# Mutational analysis of a 67-residue minibinder against a SUKH-3 immunity protein

The target was a SUKH-3 immunity protein from Cytophagales.

Target sequence: MTKLPVEIIPYFEQAGWMKGRKIDLSNLLKNEFGKYPDNYLIFISEFLDLKVHNIGEREIRIRGESRKIKYDNYIHFDLMYDEELMIDSEGEDGAIKYYSDLMGKKLYPIGMVRDDFTAAVDESLAIYIFNTGILGCVKVHDDPYQGLKNILKNDLYTHAYILEEEGEHKGKWFKRKVPKR

Starting binder sequence: MDDEIIEAYLEKLKKYLEKKLKKLVEEVKEVDDPEEIIELFEAFFFSLDWLFIFFLEKLRFRIYRRR

Predicted starting complex, target first:
Amino acid sequence: MTKLPVEIIPYFEQAGWMKGRKIDLSNLLKNEFGKYPDNYLIFISEFLDLKVHNIGEREIRIRGESRKIKYDNYIHFDLMYDEELMIDSEGEDGAIKYYSDLMGKKLYPIGMVRDDFTAAVDESLAIYIFNTGILGCVKVHDDPYQGLKNILKNDLYTHAYILEEEGEHKGKWFKRKVPKR
Amino acid sequence: MDDEIIEAYLEKLKKYLEKKLKKLVEEVKEVDDPEEIIELFEAFFFSLDWLFIFFLEKLRFRIYRRR
Repeated sequence: MTKLPVEIIPYFEQAGWMKGRKIDLSNLLKNEFGKYPDNYLIFISEFLDLKVHNIGEREIRIRGESRKIKYDNYIHFDLMYDEELMIDSEGEDGAIKYYSDLMGKKLYPIGMVRDDFTAAVDESLAIYIFNTGILGCVKVHDDPYQGLKNILKNDLYTHAYILEEEGEHKGKWFKRKVPKR
Repeated sequence: MDDEIIEAYLEKLKKYLEKKLKKLVEEVKEVDDPEEIIELFEAFFFSLDWLFIFFLEKLRFRIYRRR
């Protein structure tokens, strides 16, 4: 039995996932295993190197005319550090260090979402996404598998918490309120 | 309202958008196929929706919680 929600299994299978998938991390991490929680290593060994696609269409209105835009709400599971995650091009803290310090939790990247968002987990495998330009951070879910579904299905609007980055509530989470349509 | 915080956020947003637009221009230059050009533009516009959500939510939190 897999922990992946049934709704997203076909997308993962198309990317090469199968139940029981576990890749060997030893060559990739080069003796750095002790720096990572065991649950994180188990999690990434199931998904690393997969590029999971959800290609769809979205309608927008421009000057009162409806147009359809194709999108690919993909997740690419990748451990390669982007130097901008740690230190940006101006020598300041990168996004992963910035958000890790702000929320008081160590973050472990699991990959990229679309082309400019990072997905990461904390030591409990709660899953977050944040913009590499440090424009915002969302806690998607405490369960990383449900979080993967919410990311892949573009369902951040109803279940996510937003990190307050300034003011007296700095470092606190606020539940997003979503108006009914 | 703390204008310095809002101005700093807008500066980060500006830098991000400039980098993103520069990348799009460079990618378009390397592609001759009109269908691939359309796909590059579609991906660019698609990537903006979560950015607007983050941006608007930051403004809402600052307005409703501080004022």

All structures and binding outcomes were computed predictions, and none was tested experimentally.

1. Y16R/E42N changed one residue in each of the binder's two helices. The starting design had no reliable placement on the target, so the original contacts were unknown. Against that design, the pair was predicted to give a poorer binder. The variant could not be placed either, leaving the decline unexplained.

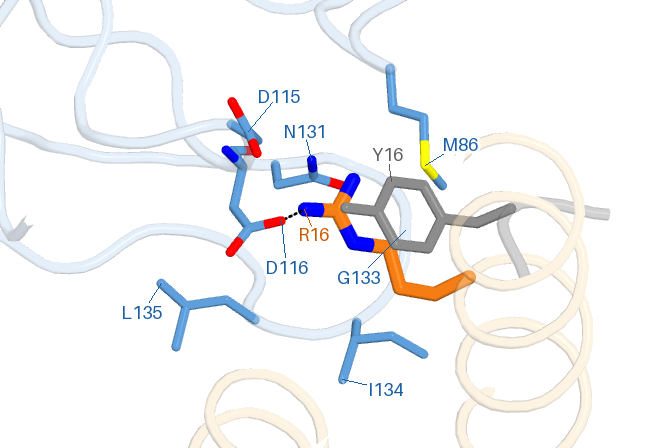
Y16R near target D116, N131 and I134, with the old side chain gray, the new one orange and target residues blue. Throughout, dashed lines are the polar contacts of just the one model drawn; a bond that most other predictions lack is treated as absent in the text.

2. E42D/F46G/L51K shortened an acid, removed a ring and added a charge in helix 2, again at positions without assignable contacts. The predicted effect was detrimental. No dependable binding mode emerged to show why, and the starting design remained the current lead.

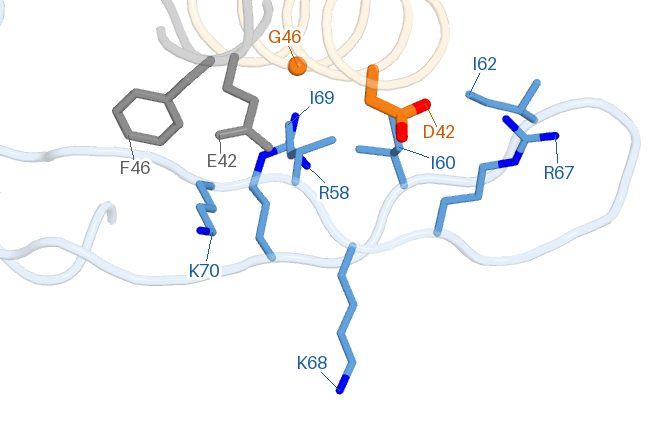
F46G/E42D with target R58, I60, I69 and K70.

3. F46H/I53F/R65N altered three helix 2 residues whose partners were likewise unknown. Modelled binding moved upward, and the variant became the current lead, now with a defined interface. Binder H46 hydrogen-bonded to target R58, N73 and R114 and lay against target Y71. Binder F53 met target L156, Y157, I162 and R176, whereas binder N65 made no lasting contact. Histidine probably suited its polar surroundings by combining a flat ring with hydrogen bonding, while phenylalanine covered a largely hydrophobic patch, although neither contribution was isolated.

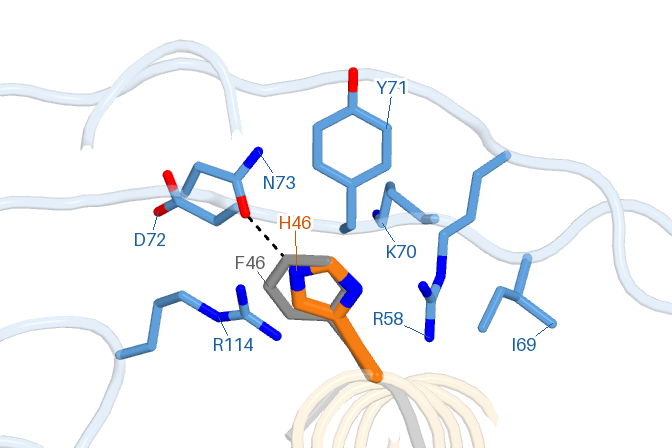
F46H with target R58, Y71, N73 and R114.

4. L13Y/S47D/D49Y replaced a helix 1 leucine resting on target L135 and two helix 2 residues: a serine grazing target R114 and D116, and an aspartate salt-bridged to target R58 and R114. Predicted binding worsened greatly, and the binder's placement became uncertain. Tyrosine could not supply the charge that paired with both arginines, and the new aspartate may have been repelled by target D116.

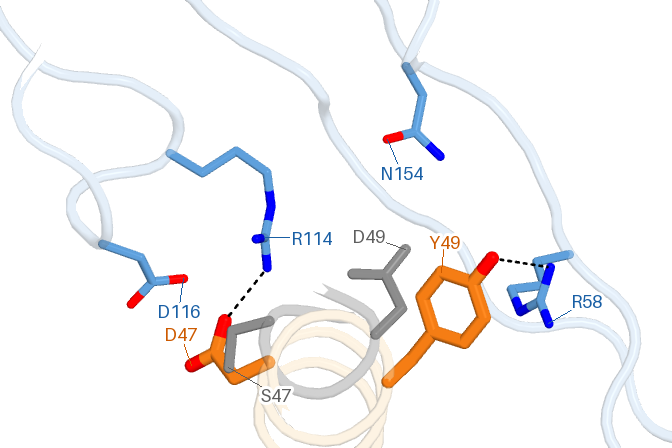
D49Y/S47D with target R58, R114, D116 and N154.

5. E42V/L51M/E57I fell along helix 2. Binder E42 had touched target I69, binder L51 had touched target F117, and binder E57 had contacted target I162 and salt-bridged target R176. The computed outcome against the current lead was negative for binding. No reliable complex was obtained, so the cost of removing two acids could not be separated from that of exchanging leucine for the more flexible methionine.

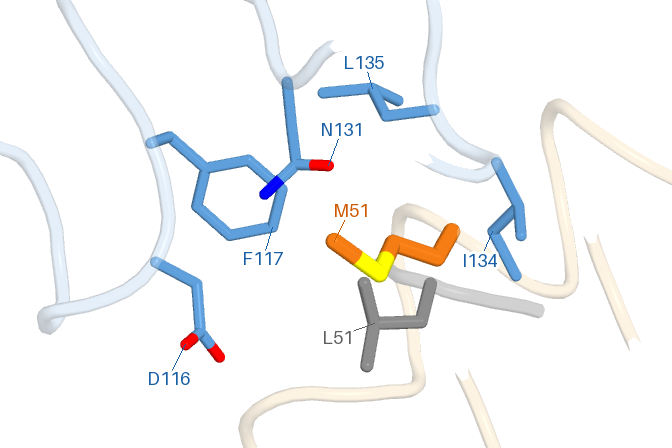
L51M with target D116, F117 and I134.

6. F54W/Y64W enlarged two aromatic residues in helix 2. The phenylalanine had sat against target F117 and L135 through V138, while the tyrosine had only brushed target K177. The variant was predicted to be a weaker binder than the current lead. Its position was unresolved, but the larger indole may have been too bulky for the site around binder position 54.

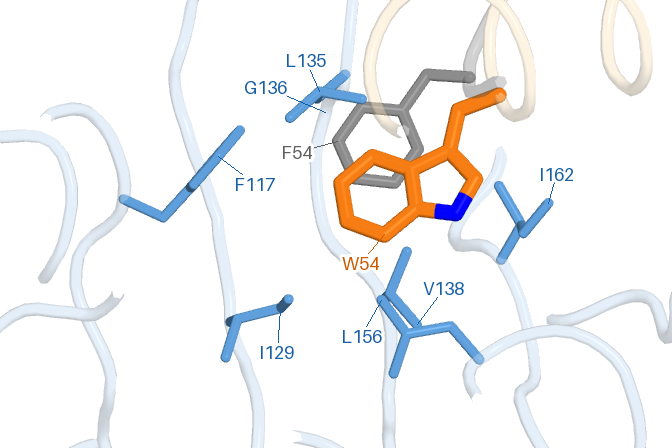
F54W with target F117, L135, G136 and V138.

7. Y9M/L13V changed two helix 1 residues that both leaned on target L135. Relative to the current lead, these mutations were expected to leave a poorer binder. New contacts could not be assigned, although the smaller side chains plausibly covered the target leucine less well.

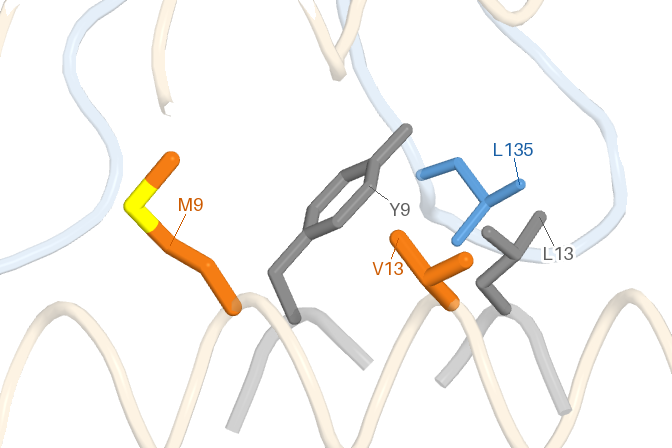
Y9M/L13V with target L135.

8. Y9R/F53A replaced the helix 1 tyrosine beside target L135 and the helix 2 phenylalanine lying across target L156, Y157, I162 and R176. The prediction judged the pair detrimental and gave no trustworthy placement. Losing two rings from hydrophobic contacts was a likely cause, since alanine is too short to span such a patch and arginine brings a charge.

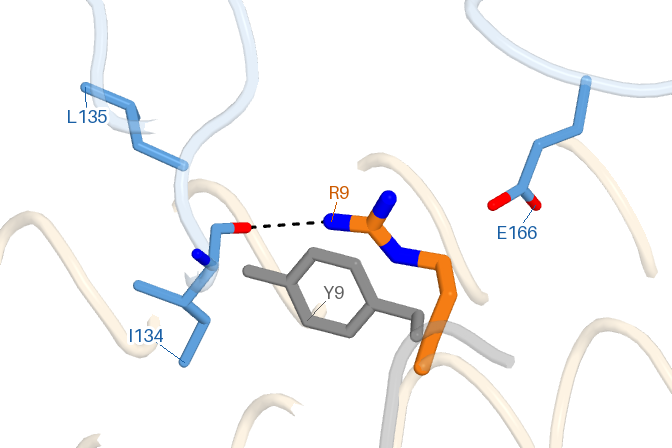
Y9R with target I134, L135 and E166.

9. Y9W/F54I exchanged the same tyrosine beside target L135, along with the helix 2 phenylalanine against target F117 and L135 through V138. Modelled binding moved sharply upward, and the variant became the current lead. Binder W9 contacted target E164, binder I54 retained target F117 and V138, and binder E42 gained a hydrogen bond to the backbone of target K70. Together with round 6, this suggested that a compact hydrophobic residue at position 54 let helix 2 settle better, though the tryptophan may also have contributed.

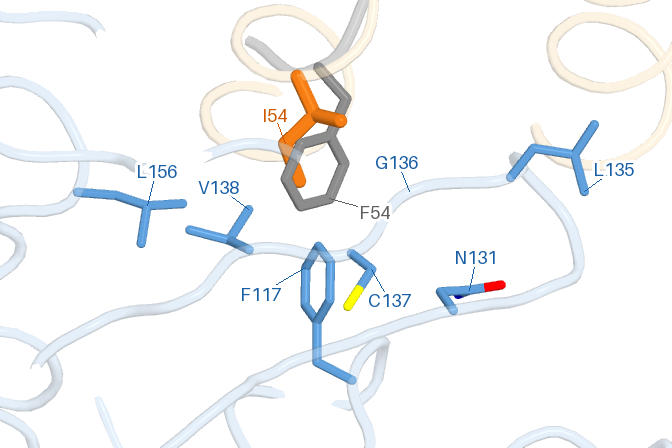
F54I with target F117, L135, C137 and V138.

10. K12P/H46K/F53L affected both helices. Binder K12 had rested on target L135, binder H46 had hydrogen-bonded to target R58, N73 and R114, and binder F53 had covered target L156, Y157 and A160. Predicted binding worsened markedly, and no defined arrangement remained. Proline probably disrupted helix 1, lysine would have put a positive charge beside two target arginines, and leucine offered less surface than the ring. Any of these could have dominated.

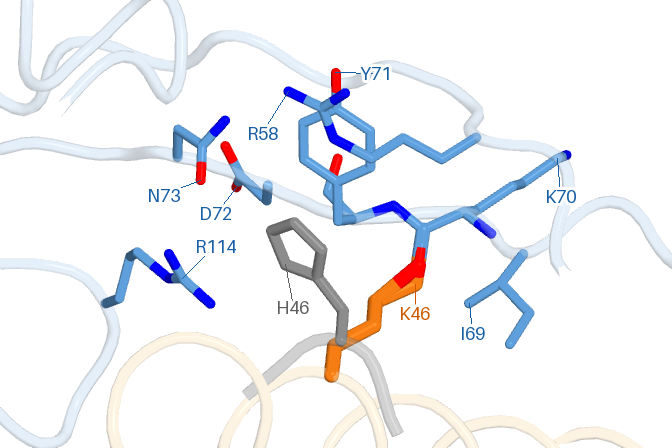
H46K with target R58, Y71, N73 and R114.

11. K12R/A43Q/E57S replaced the helix 1 lysine on target L135, a helix 2 alanine that scarcely reached target K70, and the glutamate that contacted target I162 and paired with target R176. The computed outcome was positive for binding, making this variant the current lead. Binder R12 kept the leucine contact and hydrogen-bonded to the backbone of target T132 and G133, while binder Q43 bonded to the backbone of target D72. Binder S57 made only glancing contacts. Target I162 lost its contact with binder K58 but gained one with binder F53, and binder I54 reached target I134. The new hydrogen bonds and packing apparently outweighed the lost salt bridge.

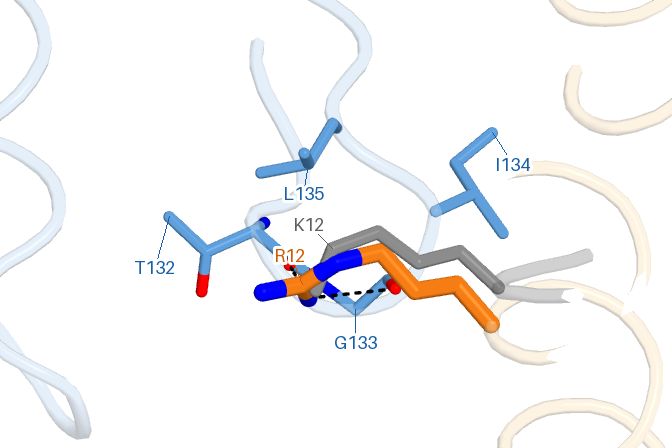
K12R with target T132, G133, I134 and L135.

12. Q43G/S47L, in helix 2, replaced the glutamine bonded to the backbone of target D72 and the serine lightly touching target R114 and D116. The variant was predicted to be a much weaker binder than the current lead. Binder G43 had no stable contact, and binder L47 pressed against target D116. Binder Y16 and K20 no longer packed against that aspartate, nor binder E39 against target K70. Leucine may have displaced better partners from a charged site, while glycine gave up a hydrogen bond and probably loosened the helix.

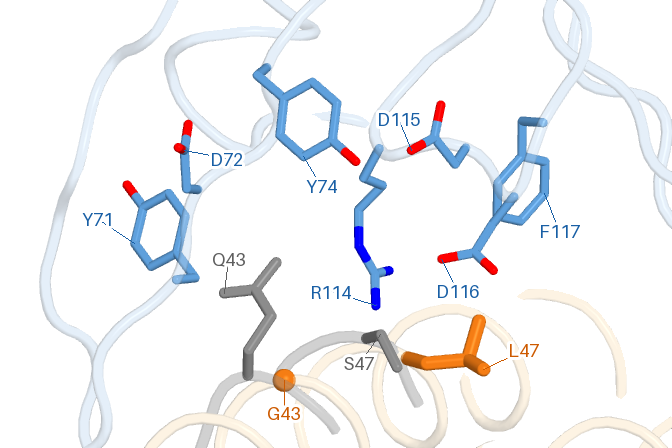
Q43G/S47L with target D72, R114 and D116.

13. K20Y/D49N/F53Y changed the helix 1 lysine salt-bridged to target D116, the helix 2 aspartate paired with target R58 and R114, and the phenylalanine on target L156, Y157 and I162. Against the current lead, the set was predicted to give a far poorer binder. Its contacts could not be resolved. Neutralizing two residues that matched target charges was a plausible cause, consistent with round 4, although the added hydroxyl at binder position 53 could also have mattered.

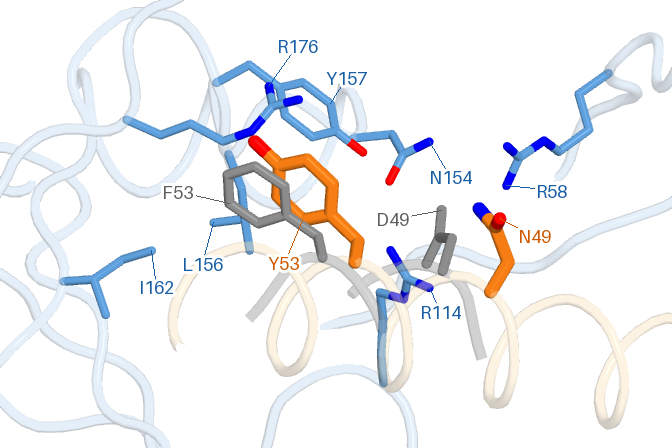
F53Y/D49N, with the variant laid onto the earlier design's pose, near target R58, R114, L156 and Y157.

14. Q43R/W50M, in helix 2, replaced the glutamine at target D72 and a tryptophan that contacted target V113, R114, F117, I129, I151 and L156 and hydrogen-bonded to target N154. The modelled effect was detrimental. Binder R43 only skimmed target K70 and D72, and binder M50 no longer reached target V113, I151 or N154. Binder H46 and D49 also lost their interactions with target R114. The broad indole had probably both filled this site and steadied its neighbors, but the lost glutamine hydrogen bond may have shared responsibility.

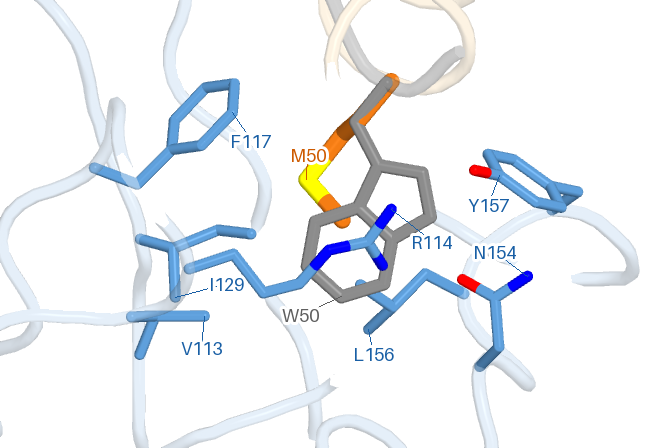
W50M with target V113, R114, F117, I129, N154 and L156.

15. S47N/L51V changed the helix 2 serine at the edge of target R114 and D116 and the leucine against target D116, F117 and I134. Predicted binding moved downward from the current lead. Binder N47 lay against target R114, while binder V51 retained only target I134. Helix 1 contacts shifted: binder K20 and K23 gained salt bridges to target D115, but binder R12 and Y16 lost hydrogen bonds to target G133 and N131, respectively. The new charge pairs seemingly did not compensate for those bonds and the thinner hydrophobic packing.

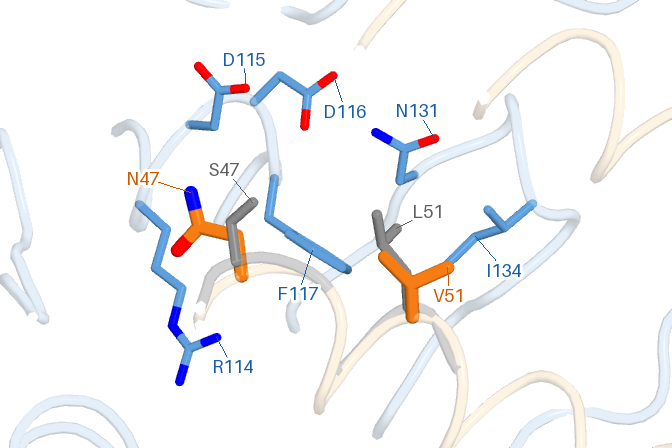
L51V/S47N with target R114, D116, F117 and I134.

16. K20R/E42F replaced the helix 1 lysine paired with target D116 and the helix 2 glutamate that touched target I69 and bonded to the backbone of target K70. Computed binding worsened substantially. Binder R20 preserved the salt bridge, and binder F42 contacted target I60, I62 and I69. However, the glutamate's hydrogen bond disappeared, as did the salt bridge from binder E39 to target K70 and the hydrogen bond from binder Q43 to target D72. The ring may have gained its hydrophobic contacts by drawing this end of the helix away from its polar partners.

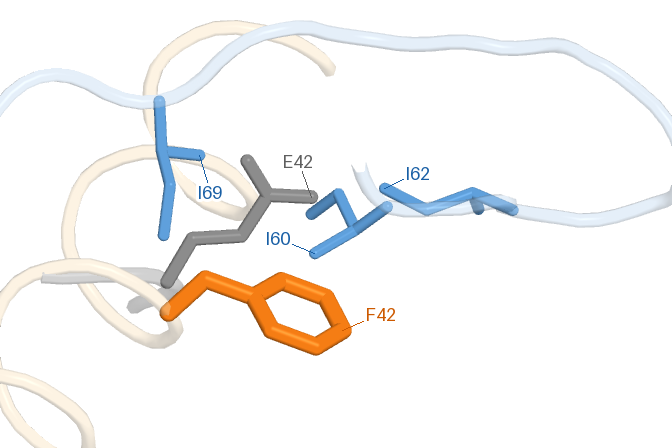
E42F, with the old binder laid onto the new pose, near target I60, I62 and I69.

The best design was that of round 11, which carried Y9W/K12R/A43Q/F46H/I53F/F54I/E57S/R65N. It had a confidently modelled interface and was predicted to bind far better than the starting design.

Final binder sequence: MDDEIIEAWLERLKKYLEKKLKKLVEEVKEVDDPEEIIELFEQFFHSLDWLFFIFLSKLRFRIYNRR

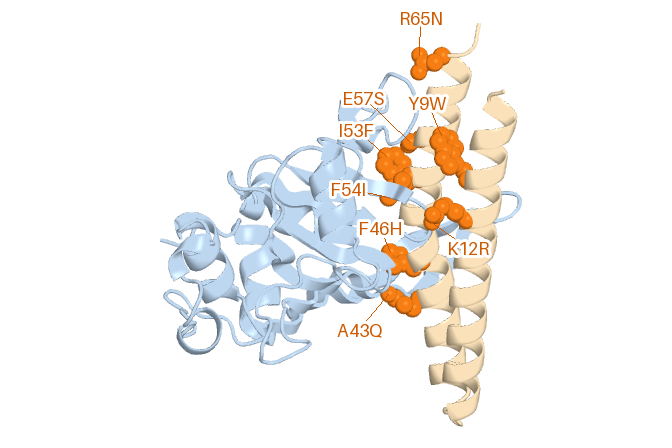
The whole final complex, with the target pale blue, the binder pale orange and side chains that differ from the start shown as orange spheres.

Because mutations were always combined, the preferences of individual positions remained inferences. The predictions favored a hydrophobic center on binder helix 2: a large W50 reaching target F117, I129 and N154, an aromatic F53 on target L156 and Y157, and aliphatic L51 and I54 around target F117 and I134. Beside it, they favored a hydrogen-bonding ring and an acid, binder H46 and D49, facing target R58 and R114. Long polar side chains, binder E39, E42 and Q43, engaged the target strand at K70 and D72. On binder helix 1, R12 and Y16 supplied hydrogen bonds to target N131 through G133, binder K20 paired with target D116, and the aromatic binder W9 finished against target E166.

The predictions disfavored variants that neutralized binder D49, put lysine at position 46, replaced E42 or Q43, or shrank W50, L51 or F53. They also argued against proline in helix 1, tryptophan at binder position 54, and enlarging the small binder S47 beside target R114 and D116.